Engineer: A glutamate on one helix of our target, a bacterial Fido domain-containing protein, takes both hydrogen bonds and nonpolar contacts from the starting nanobody's CDR1 loop.

The target sequence is MIQFPTLEEALELHQNLIQHFGGTKGIRDPGLLESALFRPQTGYYKDLAQMAAALMESLLLNHPFVDGNKRTAFFLTDIFLRMNGWKIKIEPQVGYHFIKKNLTGAEVRLPQIDKWIRKHLRRLRSETVS

The starting nanobody is QVQLVESGGGLVQPGGSLRLSCAASGFFLRLYESSWVRQAPGEGFEWVSSIDLGGNTSDGDSAKGRFTTSRDDAKNTLYLQMSNLQPEDTGVYYCATSFWLIPDSPPESWGQGTQVTVSS

Computed backbone of the complex, before any changes:
């Protein structure tokens, strides 16, 4: 069964991100956050990566917080994947800068986010490798 | 108020079993990597085991084959099932959580510990 972050968990993550990385606290619209969290649960998306892309896109577009929306979009998406045994294999600072640089333009939408996620998607627990 | 409270320690004979619990309040345990750490009298801290957000565990050498770590997300509680306890397992057992986004940083929270004593 696929695990999804709750509204309260998303609020906690955002609070932690503001505390650790700075920015202005607060949520602009809890309904926009709730809508973004629900989108991957609609049954429209075929796999975990598409669900993650839908979550990330909705957080970026809905802009539910006063500050930290890009950072929250990345890390809440990564938490969603980790809850389900996967992760985005990229350094957290690099991942944030990637979103800031590459995923915030008007042309960047779900297909590009999905492609990027699949490129960097790895099992959370890797077998020992040589 | 953010808090971790360990329980379930006690006195057991060699070969015995104990189940330790770590109840979290004020935050959601499953958003973090959680660990069991122990300290024997007069020694430093020893990592016992960890559990990631997806429920996958990693065990230290002393725990392999004898201890099982689990997390109940509905109860917001971490568990350590210990079996075949030996005197060398005597110590104070702590649970700790780490924000996985900041590697090598100190744990976000620690409990106060629960004493495990293994002796005849």
């Amino acid at each position: 069964m696929i695990q999804f972050p709750t509204l309260e968990e998303a609020l906690e993550l955002h609070q932690n991100l503001i505390q650790h990385f700075g920015g202005t606290k607060g949520i602009r619209d809890p309904g926009l956050l709730e809508s973004a969290l629900f989108r991957p649960q609609t049954g429209y998306y075929k796999d975990l990566a598409q669900m993650a892309a839908a979550l990330m896109e909705s957080l970026l577009l809905n802009h539910p917080f006063v500050d930290g929306n890009k950072r929250t979009a990345f890390f809440l998406t990564d938490i969603f994947l980790r809850m389900n045994g996967w992760k985005i294999k990229i350094e957290p600072q690099v991942g944030y800068h990637f979103i800031k640089k590459n995923l915030t333009g008007a042309e960047v939408r779900l297909p590009q986010i999905d492609k990027w996620i699949r490129k960097h998607l790895r099992r959370l627990r890797s077998e020992t490798v040589s | 108020q953010v808090q971790l409270v360990e329980s379930g320690g006690g006195l057991v004979q060699p070969g015995g079993s104990l189940r330790l619990s770590c109840a979290a309040s004020g935050f959601f345990l499953r958003l973090y990597e959680s660990s069991w750490v122990r300290q024997a009298p007069g020694e430093g801290f020893e990592w016992v085991s960890s559990i990631d957000l997806g429920g996958n565990t990693s065990d230290g050498d002393s725990a392999k084959g004898r201890f099982t770590t689990s997390r109940d997300d509905a109860k917001n509680t971490l568990y350590l099932q210990m079996s075949n306890l030996q005197p060398e397992d005597t110590g104070v057992y702590y649970c700790a959580t780490s924000f996985w986004l900041i590697p090598d940083s100190p744990p976000e929270s620690w409990g106060q510990g629960t004493q495990v004593t293994v002796s005849s």

Analyst: That is the target's Glu12, numbering sequentially along each chain rather than by an antibody scheme. All structures and binding outcomes here are computed, not measured.

Engineer: What does E108K do? The binder's Glu108, in CDR3, hydrogen-bonds to target His20.

Analyst: It is predicted to improve binding, so this design becomes the current lead. Lys108 only grazes target Asn16, and binder Phe99 loses contact with target Asn16 and His20. The contacts don't explain the gain, though the charge reversal may suit the nearby acidic helix.

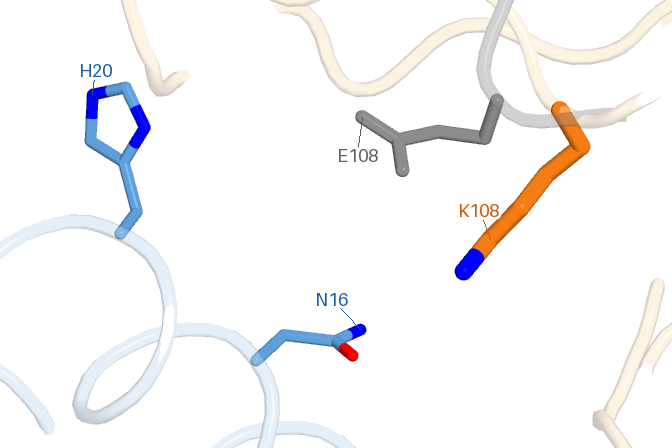
E108K near target Asn16 and His20, with the old side chain gray, the new one orange and target residues blue. Here and below, any dashes link polar atoms that lie close in one sampled model; the discussion ignores those that don't recur across predictions.

Engineer: What about F27V, F28R and N56I together? In CDR1, Phe27 brushes target Glu12, while Phe28 lies against Glu8, Glu9 and Glu12. In CDR2, Asn56 touches target Ser126.

Analyst: They are predicted to weaken binding greatly. Val27 still brushes Glu12, and Ile56 rests on target Arg125. Arg28 forms a salt bridge with Glu9 but stops packing against Glu8 and Glu12. An exposed ion pair may be poor compensation for a broad ring, although the other changes could contribute.

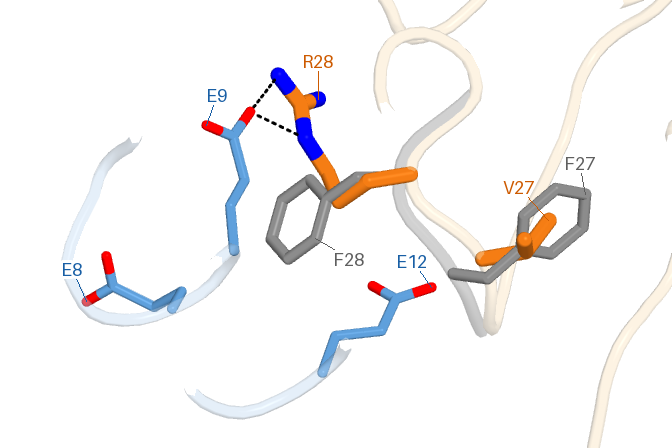
F28R and F27V beside target Glu8, Glu9 and Glu12.

Engineer: And L31N? Leu31, in CDR1, nestles against target Glu9, Glu12 and Ile79.

Analyst: This design is far less likely to bind, by the model, which finds no reliable placement for it. Leucine covers Ile79 and the carbon stems of the glutamates. A polar amide there would probably give up water without finding good partners.

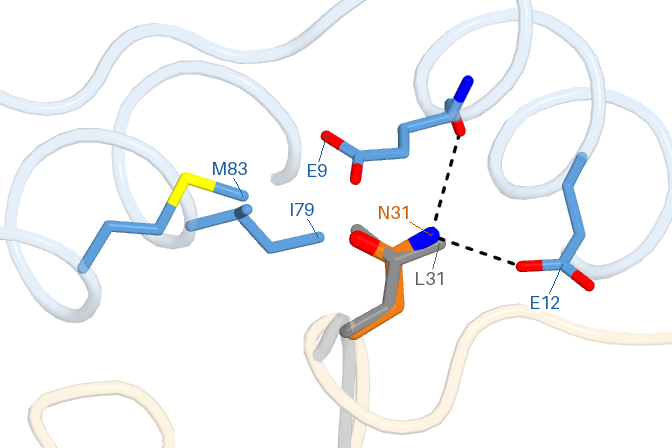
L31N among target Glu9, Glu12, Ile79 and Met83.

Engineer: How does F28W fare with L53K? Phe28 covers the target's glutamates, and Leu53, in CDR2, sits against target Ile79, Arg82 and Met83.

Analyst: The pair is predicted to be very damaging, and the binding arrangement becomes uncertain. Lysine would bring positive charge onto a greasy patch beside Arg82, and tryptophan may be too bulky. Either could be responsible.

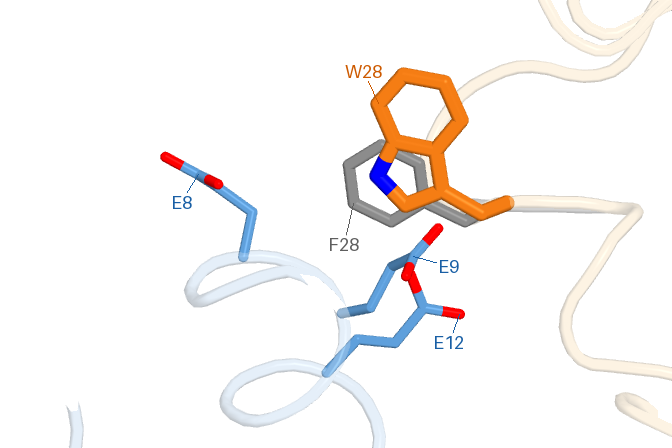
F28W laid onto the earlier design's pose, near target Glu8, Glu9 and Glu12.

Engineer: Suppose F28W comes with F27D, replacing both phenylalanines beside target Glu12.

Analyst: That is predicted to impair binding severely. The nanobody shifts, Trp28 packs only against target Glu9, and binder Tyr32 loses its hydrogen bond to Glu12. Asp27 hydrogen-bonds to target Asn16 but puts negative charge next to Glu12. Repulsion and a poorly fitting ring are both plausible causes.

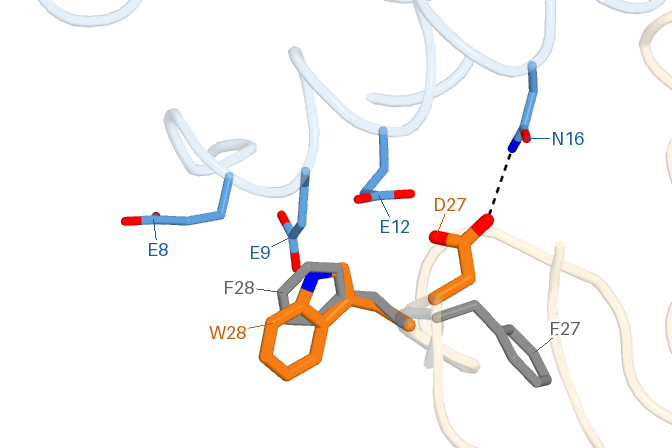
F28W and F27D with target Glu8, Glu9, Glu12 and Asn16.

Engineer: What happens with Y32R and L101M? Tyr32, in CDR1, hydrogen-bonds to target Glu12 and Asn16. Leu101, in CDR3, contacts target Phe75.

Analyst: Together they are predicted to strengthen binding, and both enter the current lead. Arg32 forms a salt bridge with Glu12. Met101 keeps Phe75 and also reaches target Leu13 and Ile79, while binder Phe99 regains Asn16. Charge pairing and a flexible chain filling a hydrophobic surface could each help, but their shares can't be separated.

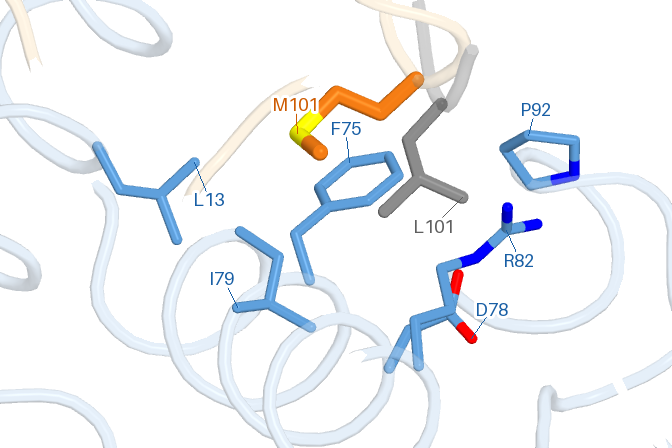
L101M among target Leu13, Phe75, Asp78, Ile79, Arg82 and Pro92.

Engineer: What of F28L alone? Phe28 still spans target Glu8, Glu9 and Glu12, with a backbone hydrogen bond to Glu12.

Analyst: It is predicted to weaken binding. Leu28 keeps those contacts, yet hydrogen bonds disappear elsewhere, from binder Arg30 to the backbone of target Phe4 and between the backbones of binder Gly54 and target Arg82. Phenylalanine's particular shape may help seat the loops.

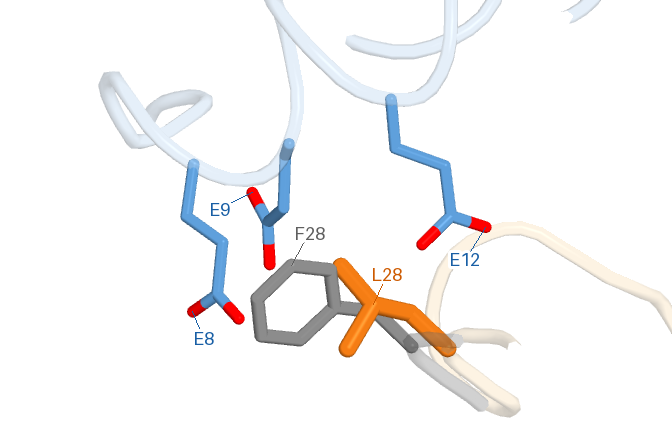
F28L against target Glu8, Glu9 and Glu12.

Engineer: Consider R30I, L31R and L53G. Arg30, in CDR1, hydrogen-bonds to target Gln3 and the Phe4 backbone, pairs with Glu9 and leans on Met83. Leu31 and Leu53 both touch target Ile79.

Analyst: Binding is predicted to be greatly impaired, with no dependable model of the complex. Isoleucine cannot make Arg30's polar bonds, arginine puts charge beside Ile79, and glycine removes a packing side chain. Any of these could matter.

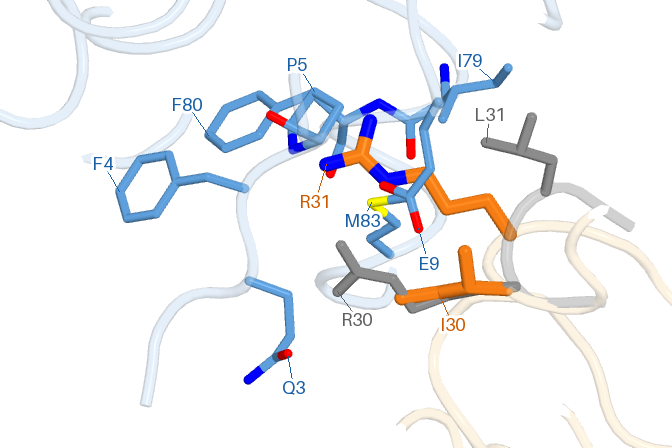
L31R and R30I laid onto the earlier design's pose, near target Gln3, Phe4, Glu9, Ile79 and Met83.

Engineer: How about F28R, L31K and L53E? Phe28 and Leu31 lie along target Glu9 and Glu12, and Leu53 adjoins target Arg82 and Met83.

Analyst: By the model, this design is much less likely to bind, and its position on the target is unresolved. The charges look complementary on paper, but they replace nonpolar packing. I infer that these spots need covering more than they need opposite charges.

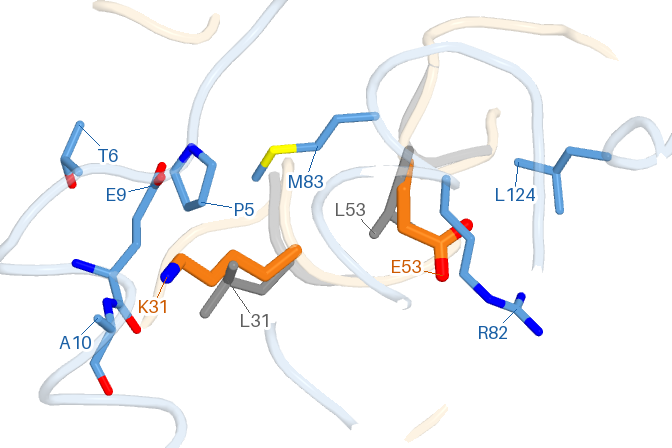
L53E and L31K laid onto the earlier design's pose, near target Glu9, Arg82, Met83 and Leu124.

Engineer: What does F99Y do? Phe99, in CDR3, currently rests on target Asn16.

Analyst: It is predicted to be tolerated, with little difference, so the current lead stands. Tyr99 hydrogen-bonds to target Glu12 and contacts Leu13, Asn16 and Ile79. Binder Leu31 and Met101 both lose Ile79, however, so gains and losses may cancel.

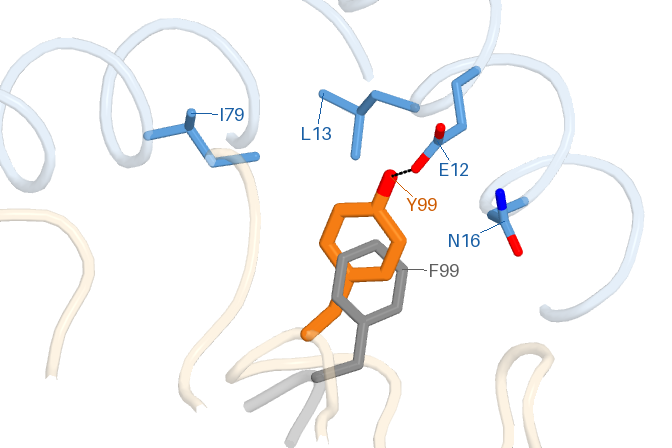
F99Y with target Glu12, Leu13, Asn16 and Ile79.

Engineer: And N56Q with W100F? Asn56 now only skims target Arg125. Trp100, in CDR3, hydrogen-bonds to target Asp78 and lies against Ile79 and Arg82.

Analyst: Predicted binding is about the same, and neither change is kept. Phe100 retains only Arg82, and binder Met101 trades target Ile79 for Pro92. Gln56 and binder Ser58 gain hydrogen bonds with Arg125, which may offset the smaller ring.

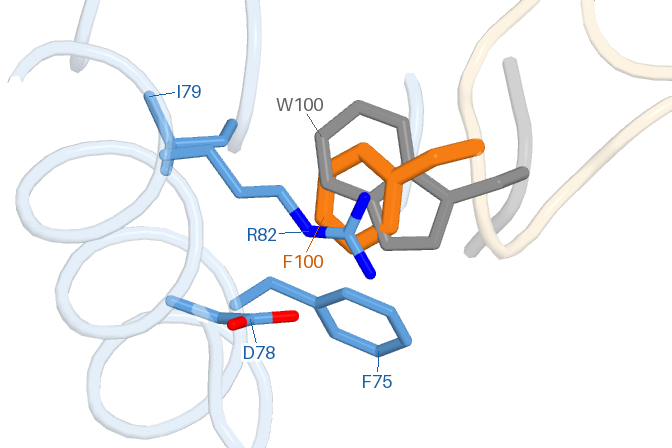
W100F beside target Phe75, Asp78, Ile79 and Arg82.

Engineer: Take F28H, R30M and I102L. Phe28 covers the target's glutamates, Arg30 links target Gln3, Phe4 and Glu9, and Ile102, in CDR3, touches target His20.

Analyst: The combination is predicted to be highly damaging, and no trustworthy arrangement emerges. Methionine cannot supply Arg30's salt bridge or side-chain hydrogen bonds, and histidine is more polar than phenylalanine. These are plausible causes, but no change is isolated.

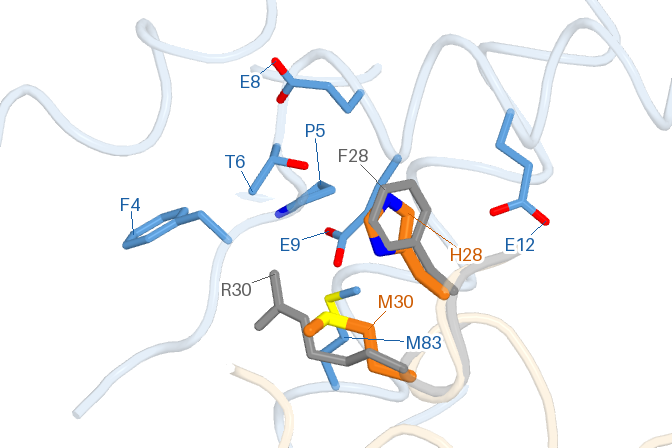
R30M and F28H laid onto the earlier design's pose, near target Phe4, Glu8, Glu9, Glu12 and Met83.

Engineer: What about L31I, F99Y and I102L? Leu31 contacts target Glu9, Glu12 and Ile79, Phe99 meets Asn16, and Ile102 meets His20.

Analyst: They are predicted to improve binding, and all three join the current lead. Ile31 keeps Glu9 and Ile79, though it and binder Phe28 stop packing on Glu12. Tyr99 again hydrogen-bonds to Glu12, and Leu102 spreads across target Asn16, Leu17, His20 and Phe21. Since F99Y alone made little difference, the gain probably involves the reshaped aliphatic side chains, perhaps cooperating with the tyrosine.

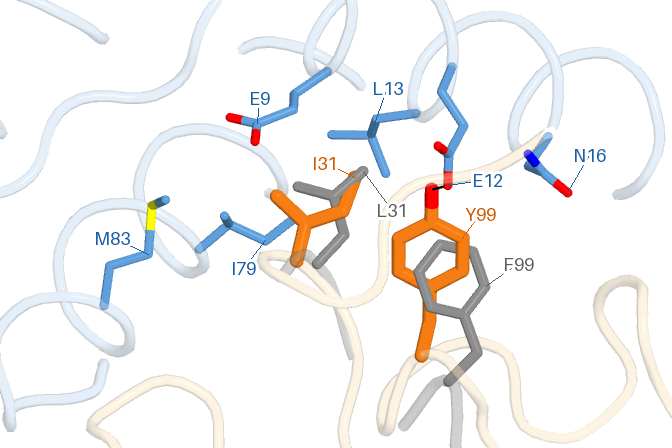
L31I and F99Y among target Glu9, Glu12, Leu13, Asn16, Ile79 and Met83.

Engineer: What does L53G do by itself? Leu53 still sits against target Ile79, Arg82 and Met83.

Analyst: It is predicted to impair binding. Gly53 loses Ile79 and hardly reaches the other two. New contacts elsewhere, including a hydrogen bond from binder Tyr99 to target Asn16, apparently cannot make up for uncovering this hydrophobic patch.

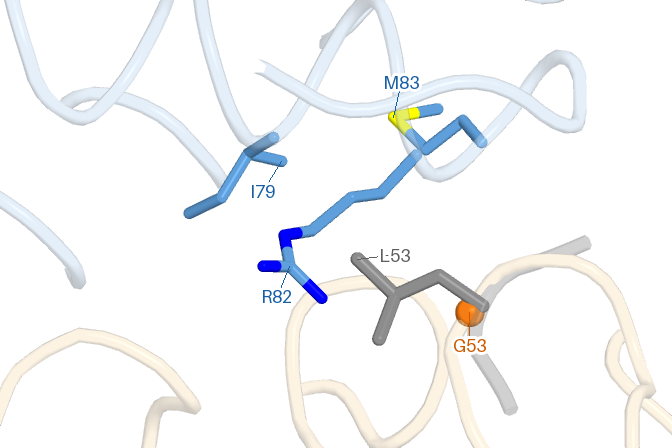
L53G next to target Ile79, Arg82 and Met83.

Engineer: And T57S with D59N, in the CDR2 region? Thr57 has a backbone hydrogen bond with target Arg125, while Asp59 has no consistent partner.

Analyst: They are predicted to be tolerated without a clear gain, so the current lead stays. Ser57 loses that bond and brushes target Val129, while Asn59 gains a backbone hydrogen bond with target Ser130. The target's tail may be flexible enough to make these contacts interchangeable.

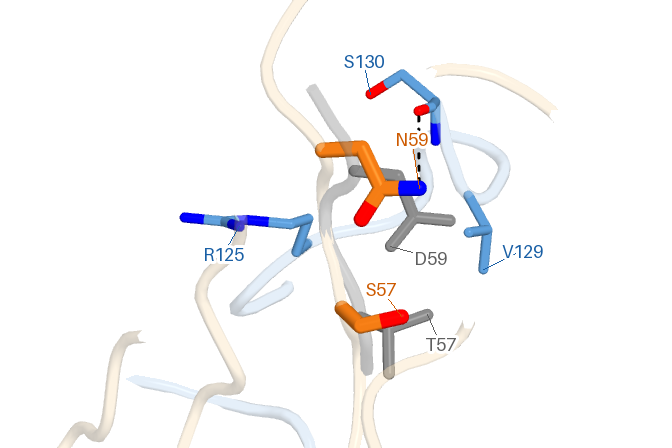
D59N and T57S near target Arg125, Val129 and Ser130.

Engineer: How do D52N and Y99S fare? Asp52, in CDR2, rests on target Leu124. Tyr99 hydrogen-bonds to target Glu12 and packs against Leu13, Asn16 and Ile79.

Analyst: This design is less likely to bind, by the model. Asn52 scarcely reaches Leu124, and Ser99 has no lasting contact. The nanobody shifts, with binder Gly54 and Trp100 losing their hold on target Arg82. Removing the ring probably leaves a gap, though D52N may contribute.

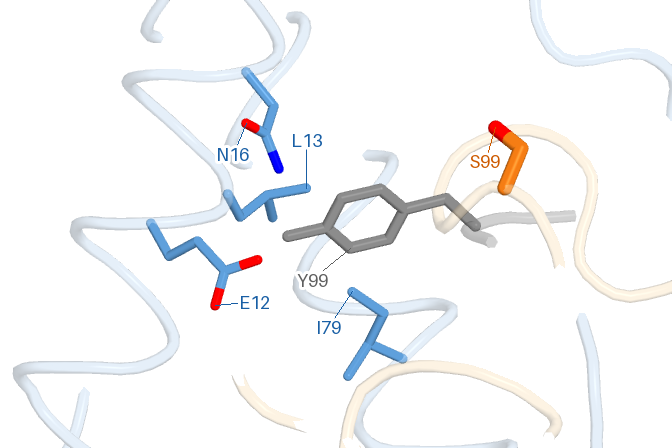
Y99S with target Glu12, Leu13, Asn16 and Ile79.

Engineer: Which design is best overall?

Analyst: The one carrying L31I, Y32R, F99Y, L101M, I102L and E108K. It is predicted to bind far better than the start, with a confidently modelled interface.

Its sequence is QVQLVESGGGLVQPGGSLRLSCAASGFFLRIRESSWVRQAPGEGFEWVSSIDLGGNTSDGDSAKGRFTTSRDDAKNTLYLQMSNLQPEDTGVYYCATSYWMLPDSPPKSWGQGTQVTVSS

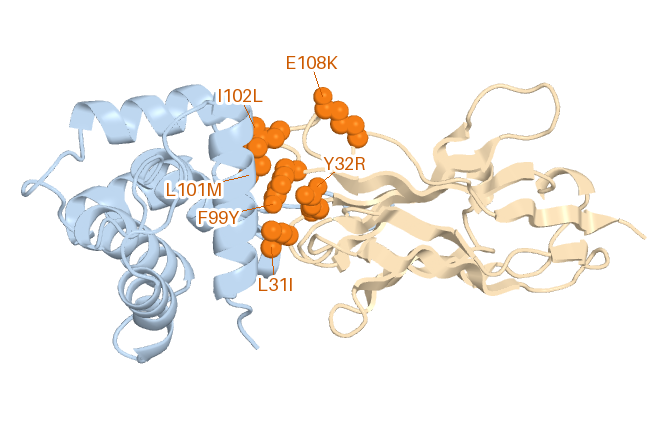
The whole final complex, with the target pale blue, the binder pale orange and side chains that differ from the start as orange spheres.

Engineer: So what does this target want from a binder?

Analyst: The predictions favor a nonpolar center with well-placed polar bonds around it. On the binder, that means phenylalanine at 28 over target Glu8 and Glu9, and aliphatic side chains at 31 and 53 against target Ile79. The best design also has an aromatic ring at 99 by target Leu13, tryptophan at 100 along Arg82, methionine at 101 by Phe75, and leucine at 102 by Leu17 and Phe21.

Binder Arg30 pairs with target Glu9 and binder Arg32 with Glu12, though neither was changed alone. Lysine is favored over glutamate at binder position 108, while contacts with the target's tail seem adaptable.

The predictions argue against polar or charged replacements at binder positions 28, 31 and 53, and against stripping away the side chain at 53 or, probably, the ring at 99. Even on this acidic helix, they favor adding positive charge only where the nonpolar packing survives.